Student: What is the target?

Tutor: It is mitochondrial alpha-ketoglutarate-dependent dioxygenase alkB homolog 7, from a jawed vertebrate.

Student: The target sequence is: MAGGGQVVLRTVSQQGWVRGSGAAVLSRLQDAAVVRPGFLSAAEEETLSRELEPELRRRRYEYDHWDAAIHGFRETEKSRWSEASRAILRRVQAAAFGPGQTLLSSVHVLDLEPQGYIKPHVDSIKFCGSTIAGLSLLSPSVMRLVHTQEPGEWLELLLEPGSLYILRGSARYDFSHEILRDEESFFGERRIPRGRRISVICRSLPEGMGPGEPGQPPPAC

The starting design, an 88-residue minibinder, is: DDDDDDDEEAWEIFQELMALYEELARRYLESDDDDDSRRLLRLTYAIPDIILNFIDDVFYEDLGNEELYDRAMSQFVKTVRKFEGIYN

Structure prediction before any mutation:
Amino acid sequence: MAGGGQVVLRTVSQQGWVRGSGAAVLSRLQDAAVVRPGFLSAAEEETLSRELEPELRRRRYEYDHWDAAIHGFRETEKSRWSEASRAILRRVQAAAFGPGQTLLSSVHVLDLEPQGYIKPHVDSIKFCGSTIAGLSLLSPSVMRLVHTQEPGEWLELLLEPGSLYILRGSARYDFSHEILRDEESFFGERRIPRGRRISVICRSLPEGMGPGEPGQPPPAC
Amino acid sequence: DDDDDDDEEAWEIFQELMALYEELARRYLESDDDDDSRRLLRLTYAIPDIILNFIDDVFYEDLGNEELYDRAMSQFVKTVRKFEGIYN
């Protein structure tokens, strides 16, 4: 117990998986930047990775120019899933999204090779809603969040295989996020070696869009 | 050949769908927050499902043309990423 006998605020579900620059940002973001380790069983991880591998293998890893946000990656968009995978995605929907949020029907899938990484960025405010949730597969990685206006405010999220991560509200809008490259991959002082990592990313429609407006059909989600 | 003609026709239709999506997405990005913006958003998010279904049903299932499937999927995914900016 460091400093004055006060407990550094981490939720029980996030203990050991989220670090931050201080107690204030940890408390402020405890429901906005969430890691649920072990969200998937090993069988569920295998179900998703087995289903995704044929599509991912069709693509080559891309190595963009030095100024690009993402390096050493391949990707696909997928809306048609086996029933086993749909059941897993419904668990994600129930865990991360509220009843008033509409999910995009397609899911973004990103595959980073061991040397791949994602630079700090904020997902599109106009095209994506307030919640983005993802499953992290195959190997551990560190997602770092840094406040766009106050670089001394930061979080590190340890994403072990089978983890669900959720970025909501302030964590989604006011913080950039990145996936650390192997040579920077630490959770605090703990080395987290990079391997190949797949993420399965669900996102909501922007706020103010709802089903049942007069004279308009609902979106085809 | 008949196979080449069907492939070319499907590719042209795919490109028309992509052009529609890109134009609607561009107009949405440029719009103000009003009723027209909400309609543009709804249209912009309806088209990707149509395109993805077209890629799966036409290139993969009907034509069985894996090269065109891979090219179409690559173009579509890069376009979605361009507008949504999702890297996680």
């Amino acid at each position: 117990m460091a400093g004055g006998g006060q407990v550094v605020l981490r939720t029980v579900s996030q203990q050991g998986w989220v670090r931050g620059s201080g107690a204030a940002v940890l408390s402020r973001l405890q429901d906005a930047a969430v890691v649920r380790p072990g969200f998937l069983s090993a069988a569920e991880e295998e179900t998703l990775s087995r289903e995704l591998e044929p599509e991912l293998r069709r693509r080559r890893y891309e190595y963009d120019h030095w100024d690009a946000a993402i390096h050493g990656f391949r990707e696909t968009e997928k809306s048609r899933w086996s029933e086993a995978s749909r059941a897993i995605l419904r668990r994600v929907q129930a865990a991360a999204f509220g009843p008033g949020q509409t999910l995009l029907s397609s899911v973004h899938v990103l595959d980073l090779e061991p040397q791949g990484y994602i630079k700090p960025h904020v997902d599109s405010i106009k095209f994506c809603g307030s919640t983005i949730a993802g499953l992290s597969l195959l190997s551990p990685s560190v997602m770092r969040l840094v406040h766009t206006q106050e670089p001394g405010e930061w979080l590190e999220l340890l994403l072990e295989p089978g983890s669900l991560y959720i970025l909501r509200g302030s964590a989604r809008y006011d913080f950039s996020h990145e996936i650390l490259r192997d040579e920077e991959s630490f959770f605090g002082e703990r080395r987290i070696p990079r391997g190949r990592r797949i993420s399965v990313i669900c996102r909501s429609l922007p706020e103010g869009m709802g089903p049942g407006e007069p004279g308009q059909p609902p979106p085809a989600c | 050949d008949d196979d080449d003609d069907d492939d070319e026709e499907a590719w042209e239709i795919f490109q028309e769908l992509m052009a529609l999506y890109e134009e609607l997405a561009r107009r949405y990005l440029e719009s103000d927050d009003d009723d027209d913006s909400r309609r543009l958003l709804r249209l912009t998010y309806a088209i990707p499902d149509i395109i993805l279904n077209f890629i799966d049903d036409v290139f993969y299932e009907d034509l069985g043309n894996e090269e065109l499937y891979d090219r179409a999927m690559s173009q579509f995914v890069k376009t979605v990423r361009k507008f949504e900016g999702i890297y996680n």

Where does it sit?

Tutor: It spans the target's strand around E77, charged residues such as R58 and R80, and a greasy patch around F127, while its tail reaches H121 and H177. All the structures and effects here are computed predictions, with nothing measured.

Student: With the start as the reference, what does L52G do? The binder's L52, in helix 2, rests against target E77 and K78.

Tutor: Predicted affinity falls. Glycine makes no lasting contact, and binder Y69 stops packing on target E55. Removing the side chain probably leaves a gap, and glycine may also loosen the helix.

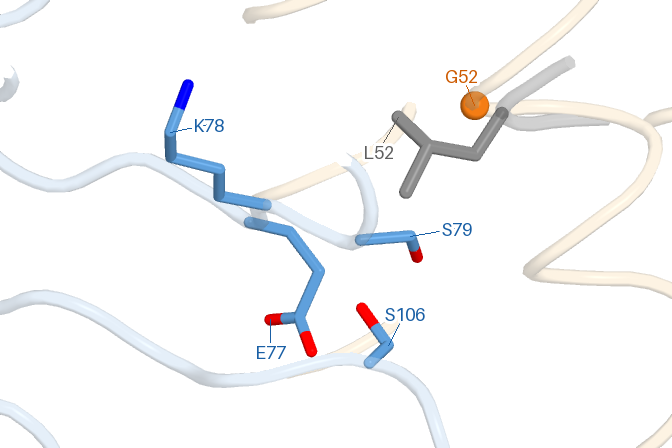
L52G near target E77 and K78, with the old side chain gray, the new one orange and target residues blue. Throughout, dashed lines are the polar contacts of just the one model drawn; the text counts only contacts that most of the models share.

Student: Next is Y45L+F76R. Binder Y45 lies against target L104, F127, L205 and P206 and hydrogen-bonds to the F127 backbone. F76, in helix 3, touches target E77.

Tutor: The pair comes out behind in the prediction. Leucine keeps L104 and F127 but loses the rest, while arginine forms a salt bridge with E77. The smaller side chain may cover the greasy patch poorly, though either change could be responsible.

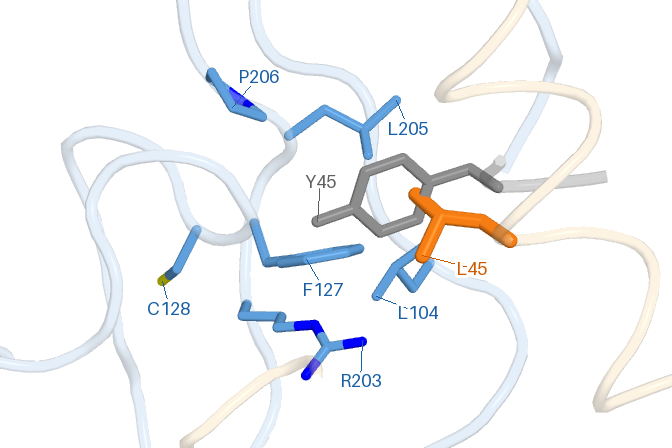
Y45L with target L104, F127, L205 and P206.

Student: What about S31T+D56S? The binder's loop residue S31 bonds through its backbone to target K126, and D56, in helix 2, forms a salt bridge with target R80.

Tutor: Predicted affinity is about the same. Threonine keeps the backbone bond, while serine only grazes R80. That salt bridge looks dispensable, perhaps because binder D57 also pairs with R80.

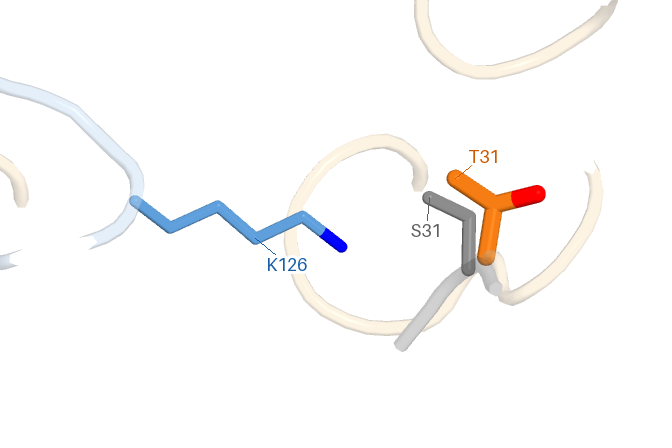
S31T beside target K126.

Student: And Y69H+I86Y? Binder Y69, in helix 3, hydrogen-bonds to target E55 and packs against E55 and R58. I86, in the tail, nestles against target C128, I201 and R203.

Tutor: That is a predicted loss. Histidine bonds to R58 instead of E55. The new tyrosine bonds to target E77 and lies against H108, D123 and R203, leaving C128 and I201. Binder F83 also loses its backbone bond to target S124. The bulkier ring may disturb the tail, but the two changes cannot be separated.

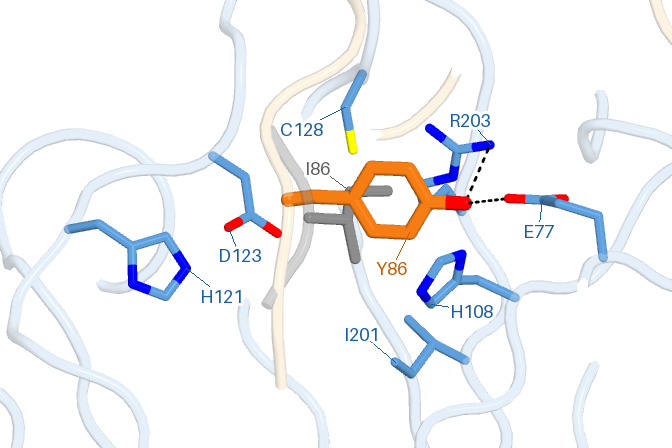
I86Y among target E77, H108, D123, C128, I201 and R203.

Student: What happens with N88Y? The binder's terminal N88 hydrogen-bonds to target D123 and H177, touches Y165 and I201, and bonds through its backbone to R197.

Tutor: The prediction hardly moves. Tyrosine settles against target M143 and H177, with a backbone bond to Y165. New packing may offset the lost polar contacts.

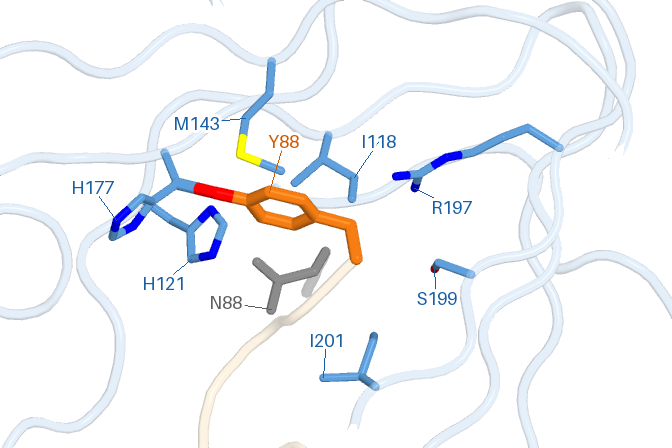
N88Y with target M143, H177 and R197.

Student: Then R39V+L41V, both in binder helix 2? R39 has no consistent partner, and L41 leans on target P206 and M209.

Tutor: Predicted affinity holds steady. V39 stays clear of the target, and V41 still reaches both residues, so a smaller hydrophobic side chain seems sufficient.

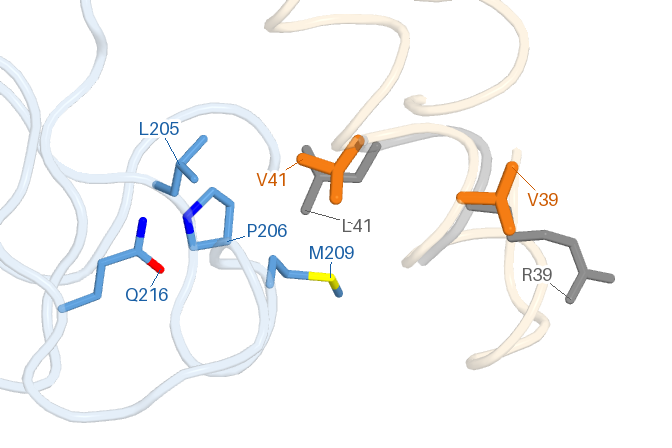
L41V and R39V, with target P206 and M209.

Student: How does Y69F+F83H fare? Binder Y69 has its contacts with target E55 and R58. F83, near the end of helix 3, packs against target F127 and bonds through its backbone to S124.

Tutor: Predicted affinity is lower. F69 has no stable contact, and H83 keeps F127 but loses the S124 bond. Both rounds replacing Y69 lose the E55 bond and fall behind, which suggests its hydroxyl matters, although each includes another change.

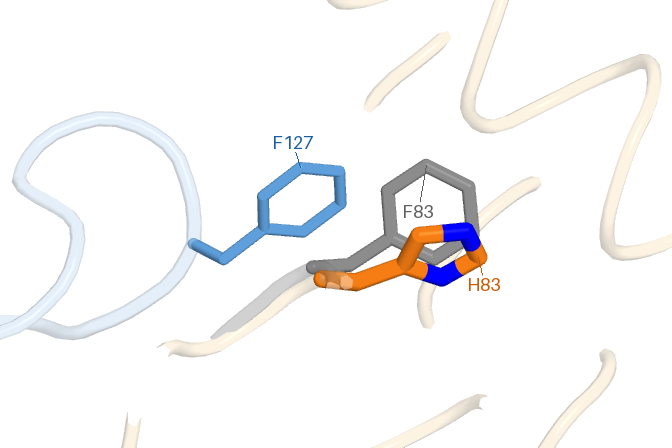
F83H beside target F127.

Student: What about D70V+S74G, in binder helix 3? D70 packs and forms a salt bridge with target R58, while S74 just brushes target R59.

Tutor: There is no clear predicted difference. Valine still touches R58, and glycine remains marginal to R59. Binder E66 also pairs with R58, which may make the lost charge expendable.

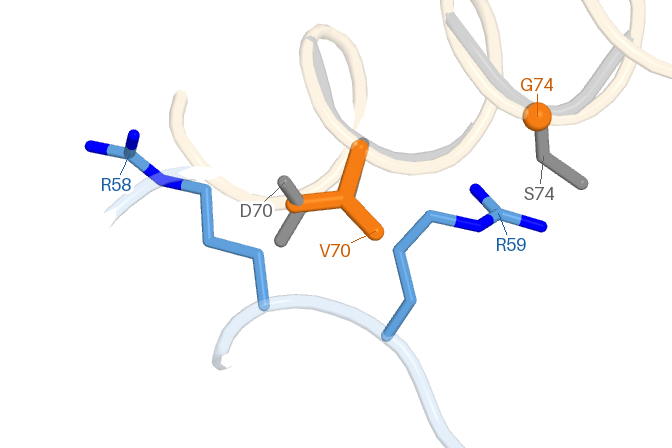
D70V and S74G near target R58 and R59.

Student: And D56E, lengthening the binder acid that pairs with target R80?

Tutor: It comes out level in the prediction. Glutamate rests against R80 without a salt bridge, again suggesting that this charge pair contributes little.

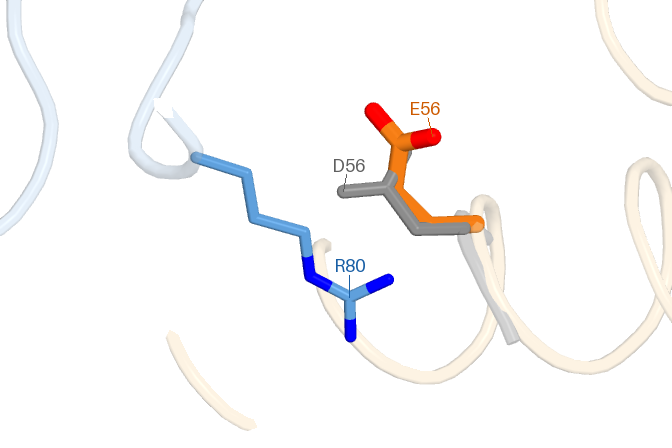
D56E beside target R80.

Student: What does Y45F do? Binder Y45 covers target L104, F127, L205 and P206 and bonds to the F127 backbone.

Tutor: Predicted affinity is essentially unchanged. Phenylalanine loses the hydrogen bond but keeps all that packing. The ring appears to matter more than the hydroxyl, which also fits the earlier leucine result.

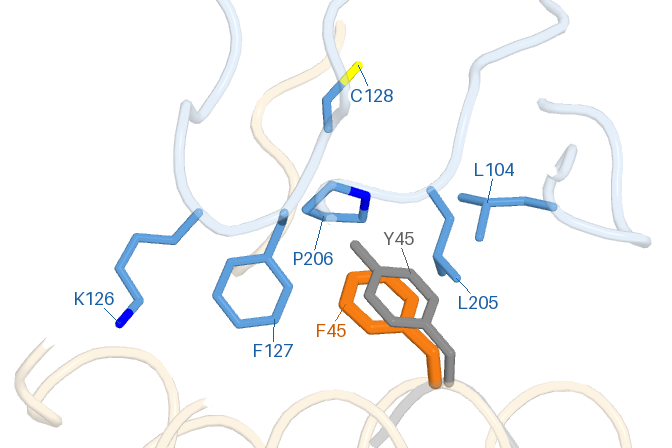
Y45F with target L104, F127, L205 and P206.

Student: Next is D56N+N88Q. Binder D56 pairs with target R80, and N88 bonds to target D123, H177 and R197.

Tutor: Neither a gain nor a loss is predicted. N56 scarcely reaches R80. Q88 loses the H177 hydrogen bond but keeps its packing and the D123 and R197 bonds, adding a backbone bond to target S199. The terminal position seems to accept several arrangements.

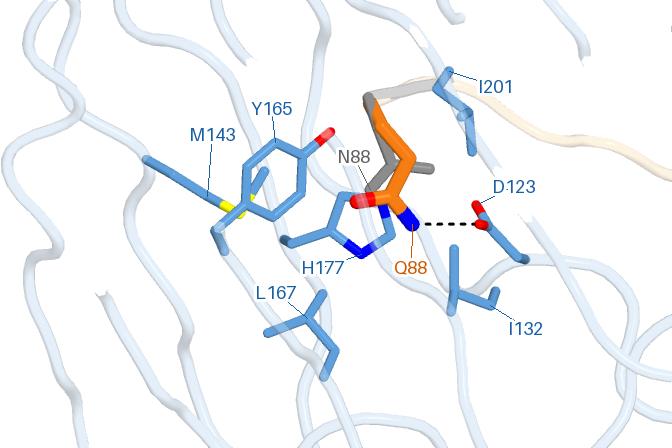
N88Q with target D123, Y165, H177 and I201.

Student: What about D56Y+V80L? Binder D56 has its salt bridge to target R80. The binder's V80, in helix 3, only skims target E77 and R203.

Tutor: Predicted affinity rises, and this becomes the reference. Tyrosine lies against R80 and hydrogen-bonds to the backbone of target S79, while leucine now packs on E77. Binder N88 also gains a backbone bond to target S199. The larger side chains plausibly fill unused space, though neither can claim the gain alone.

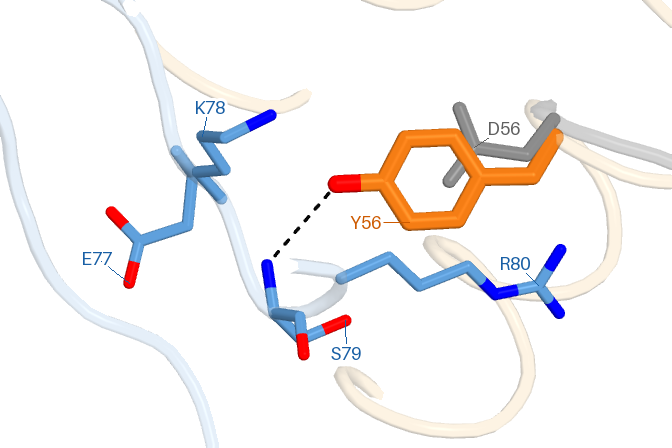
D56Y with target S79 and R80.

Student: And D3N? D3 sits at the start of binder helix 1, with no regular target contact.

Tutor: The prediction stays where it is. Asparagine finds no partner either, probably because this position lies away from the interface.

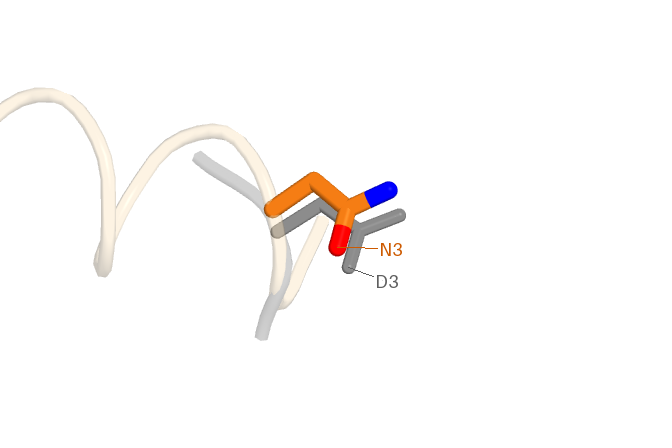
D3N, with no target residue close enough to draw.

Student: How about L80H+G85R? Binder L80 packs on target E77, and G85, in the tail, lightly touches target H121, D123 and S124.

Tutor: That is a large predicted loss. The binder shifts on the target: histidine turns to bond with S124, and arginine only grazes target D67. Binder Y45 loses its bond to F127 and its packing on P206. Arginine may crowd a turn that suits glycine, or histidine may be a poor substitute for leucine's packing, or both.

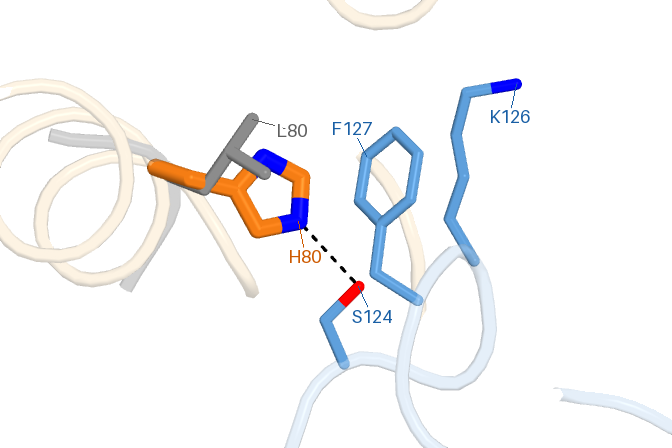
L80H near target S124, K126 and F127, with the old binder laid onto the new pose.

Student: What does P48R do? Binder P48 lies within helix 2 and has no persistent target contact.

Tutor: It comes out ahead in the prediction and becomes the reference, keeping Y56 and L80. Arginine forms a salt bridge with target E77, hydrogen-bonds to S106 and packs against L104. Binder Y45 also gains a bond to target R203. These contacts apparently outweigh the arginine's closeness to the like charge of R203, and removing proline may steady the helix too.

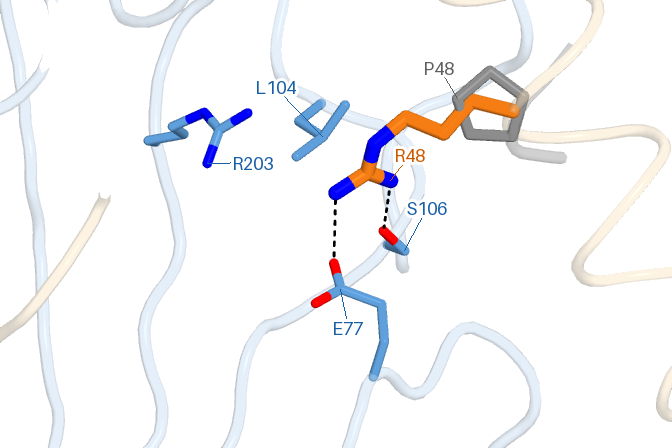
P48R with target E77, L104, S106 and R203.

Student: And L41I+K78D? Binder L41 now touches target F127, P206 and M209, while the binder's K78, in helix 3, hardly reaches target E75.

Tutor: Predicted affinity shows little change. Isoleucine keeps F127 and M209, echoing the tolerance for valine. Aspartate sits near the like charge of target E62 without an evident cost, which the contacts do not explain.

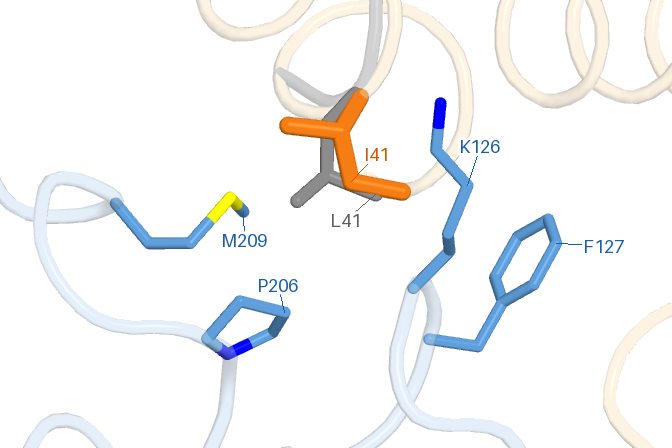
L41I with target F127, P206 and M209.

Student: What about T44A+F83Y? Binder T44, in helix 2, and F83 each make only glancing contact with target F127 in this reference.

Tutor: The prediction is much the same. Alanine loses touch with the target, and tyrosine remains marginal to F127. Neither position seems to contribute much in this pose.

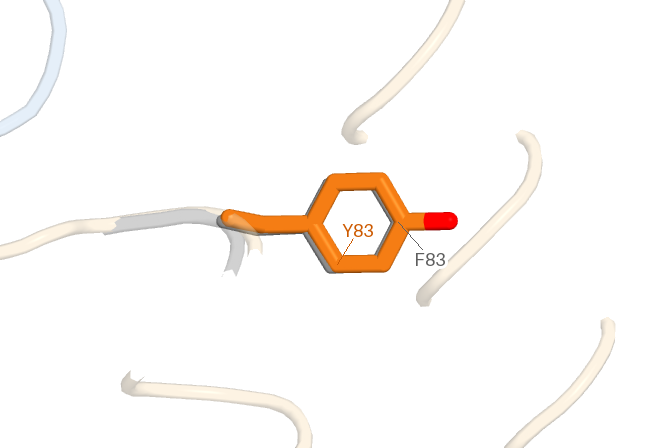
F83Y, with no target residue close enough to draw.

Student: Which design is best overall?

Tutor: The one carrying P48R+D56Y+V80L. Its predicted affinity is far higher than the start's, and its interface is modelled with confidence.

Its sequence is: DDDDDDDEEAWEIFQELMALYEELARRYLESDDDDDSRRLLRLTYAIRDIILNFIYDVFYEDLGNEELYDRAMSQFVKTLRKFEGIYN

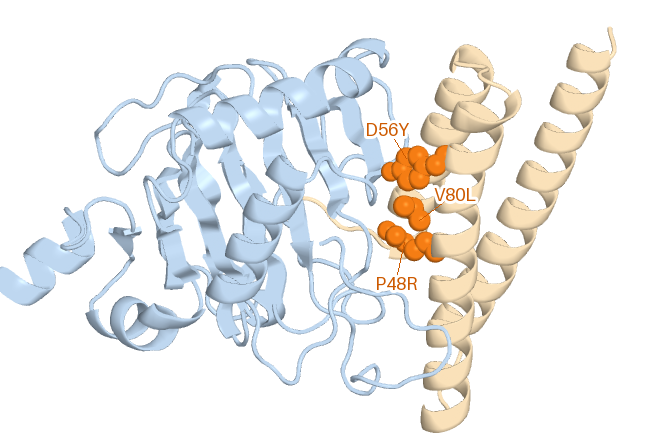
The whole final complex, with the target pale blue, the binder pale orange and side chains that differ from the start as orange spheres.

Student: So what does this target want from a binder?

Tutor: The predictions favor covering the surface around target E77 and R80. Arginine at binder position 48 reaches E77 and S106, and is the only gain isolated to one change. Tyrosine at 56 and leucine at 80 help as a pair, whereas small polar residues or glutamate at 56 make no difference.

For the greasy patch around target F127, they favor an aromatic ring at binder 45, with leucine, isoleucine or valine at 41. They also lean toward keeping binder Y69 for target E55, and G85 and I86 in the tail, though that evidence comes from paired changes. Binder 88 accepts asparagine, glutamine or tyrosine. Binder Y28, R81, E84 and Y87 hold target K126, E75, R203 and H121 respectively, but remain untested.

The predictions argue against glycine at binder 52, against the pairs that shrink Y45 or replace Y69, and most strongly against histidine at 80 combined with arginine at 85.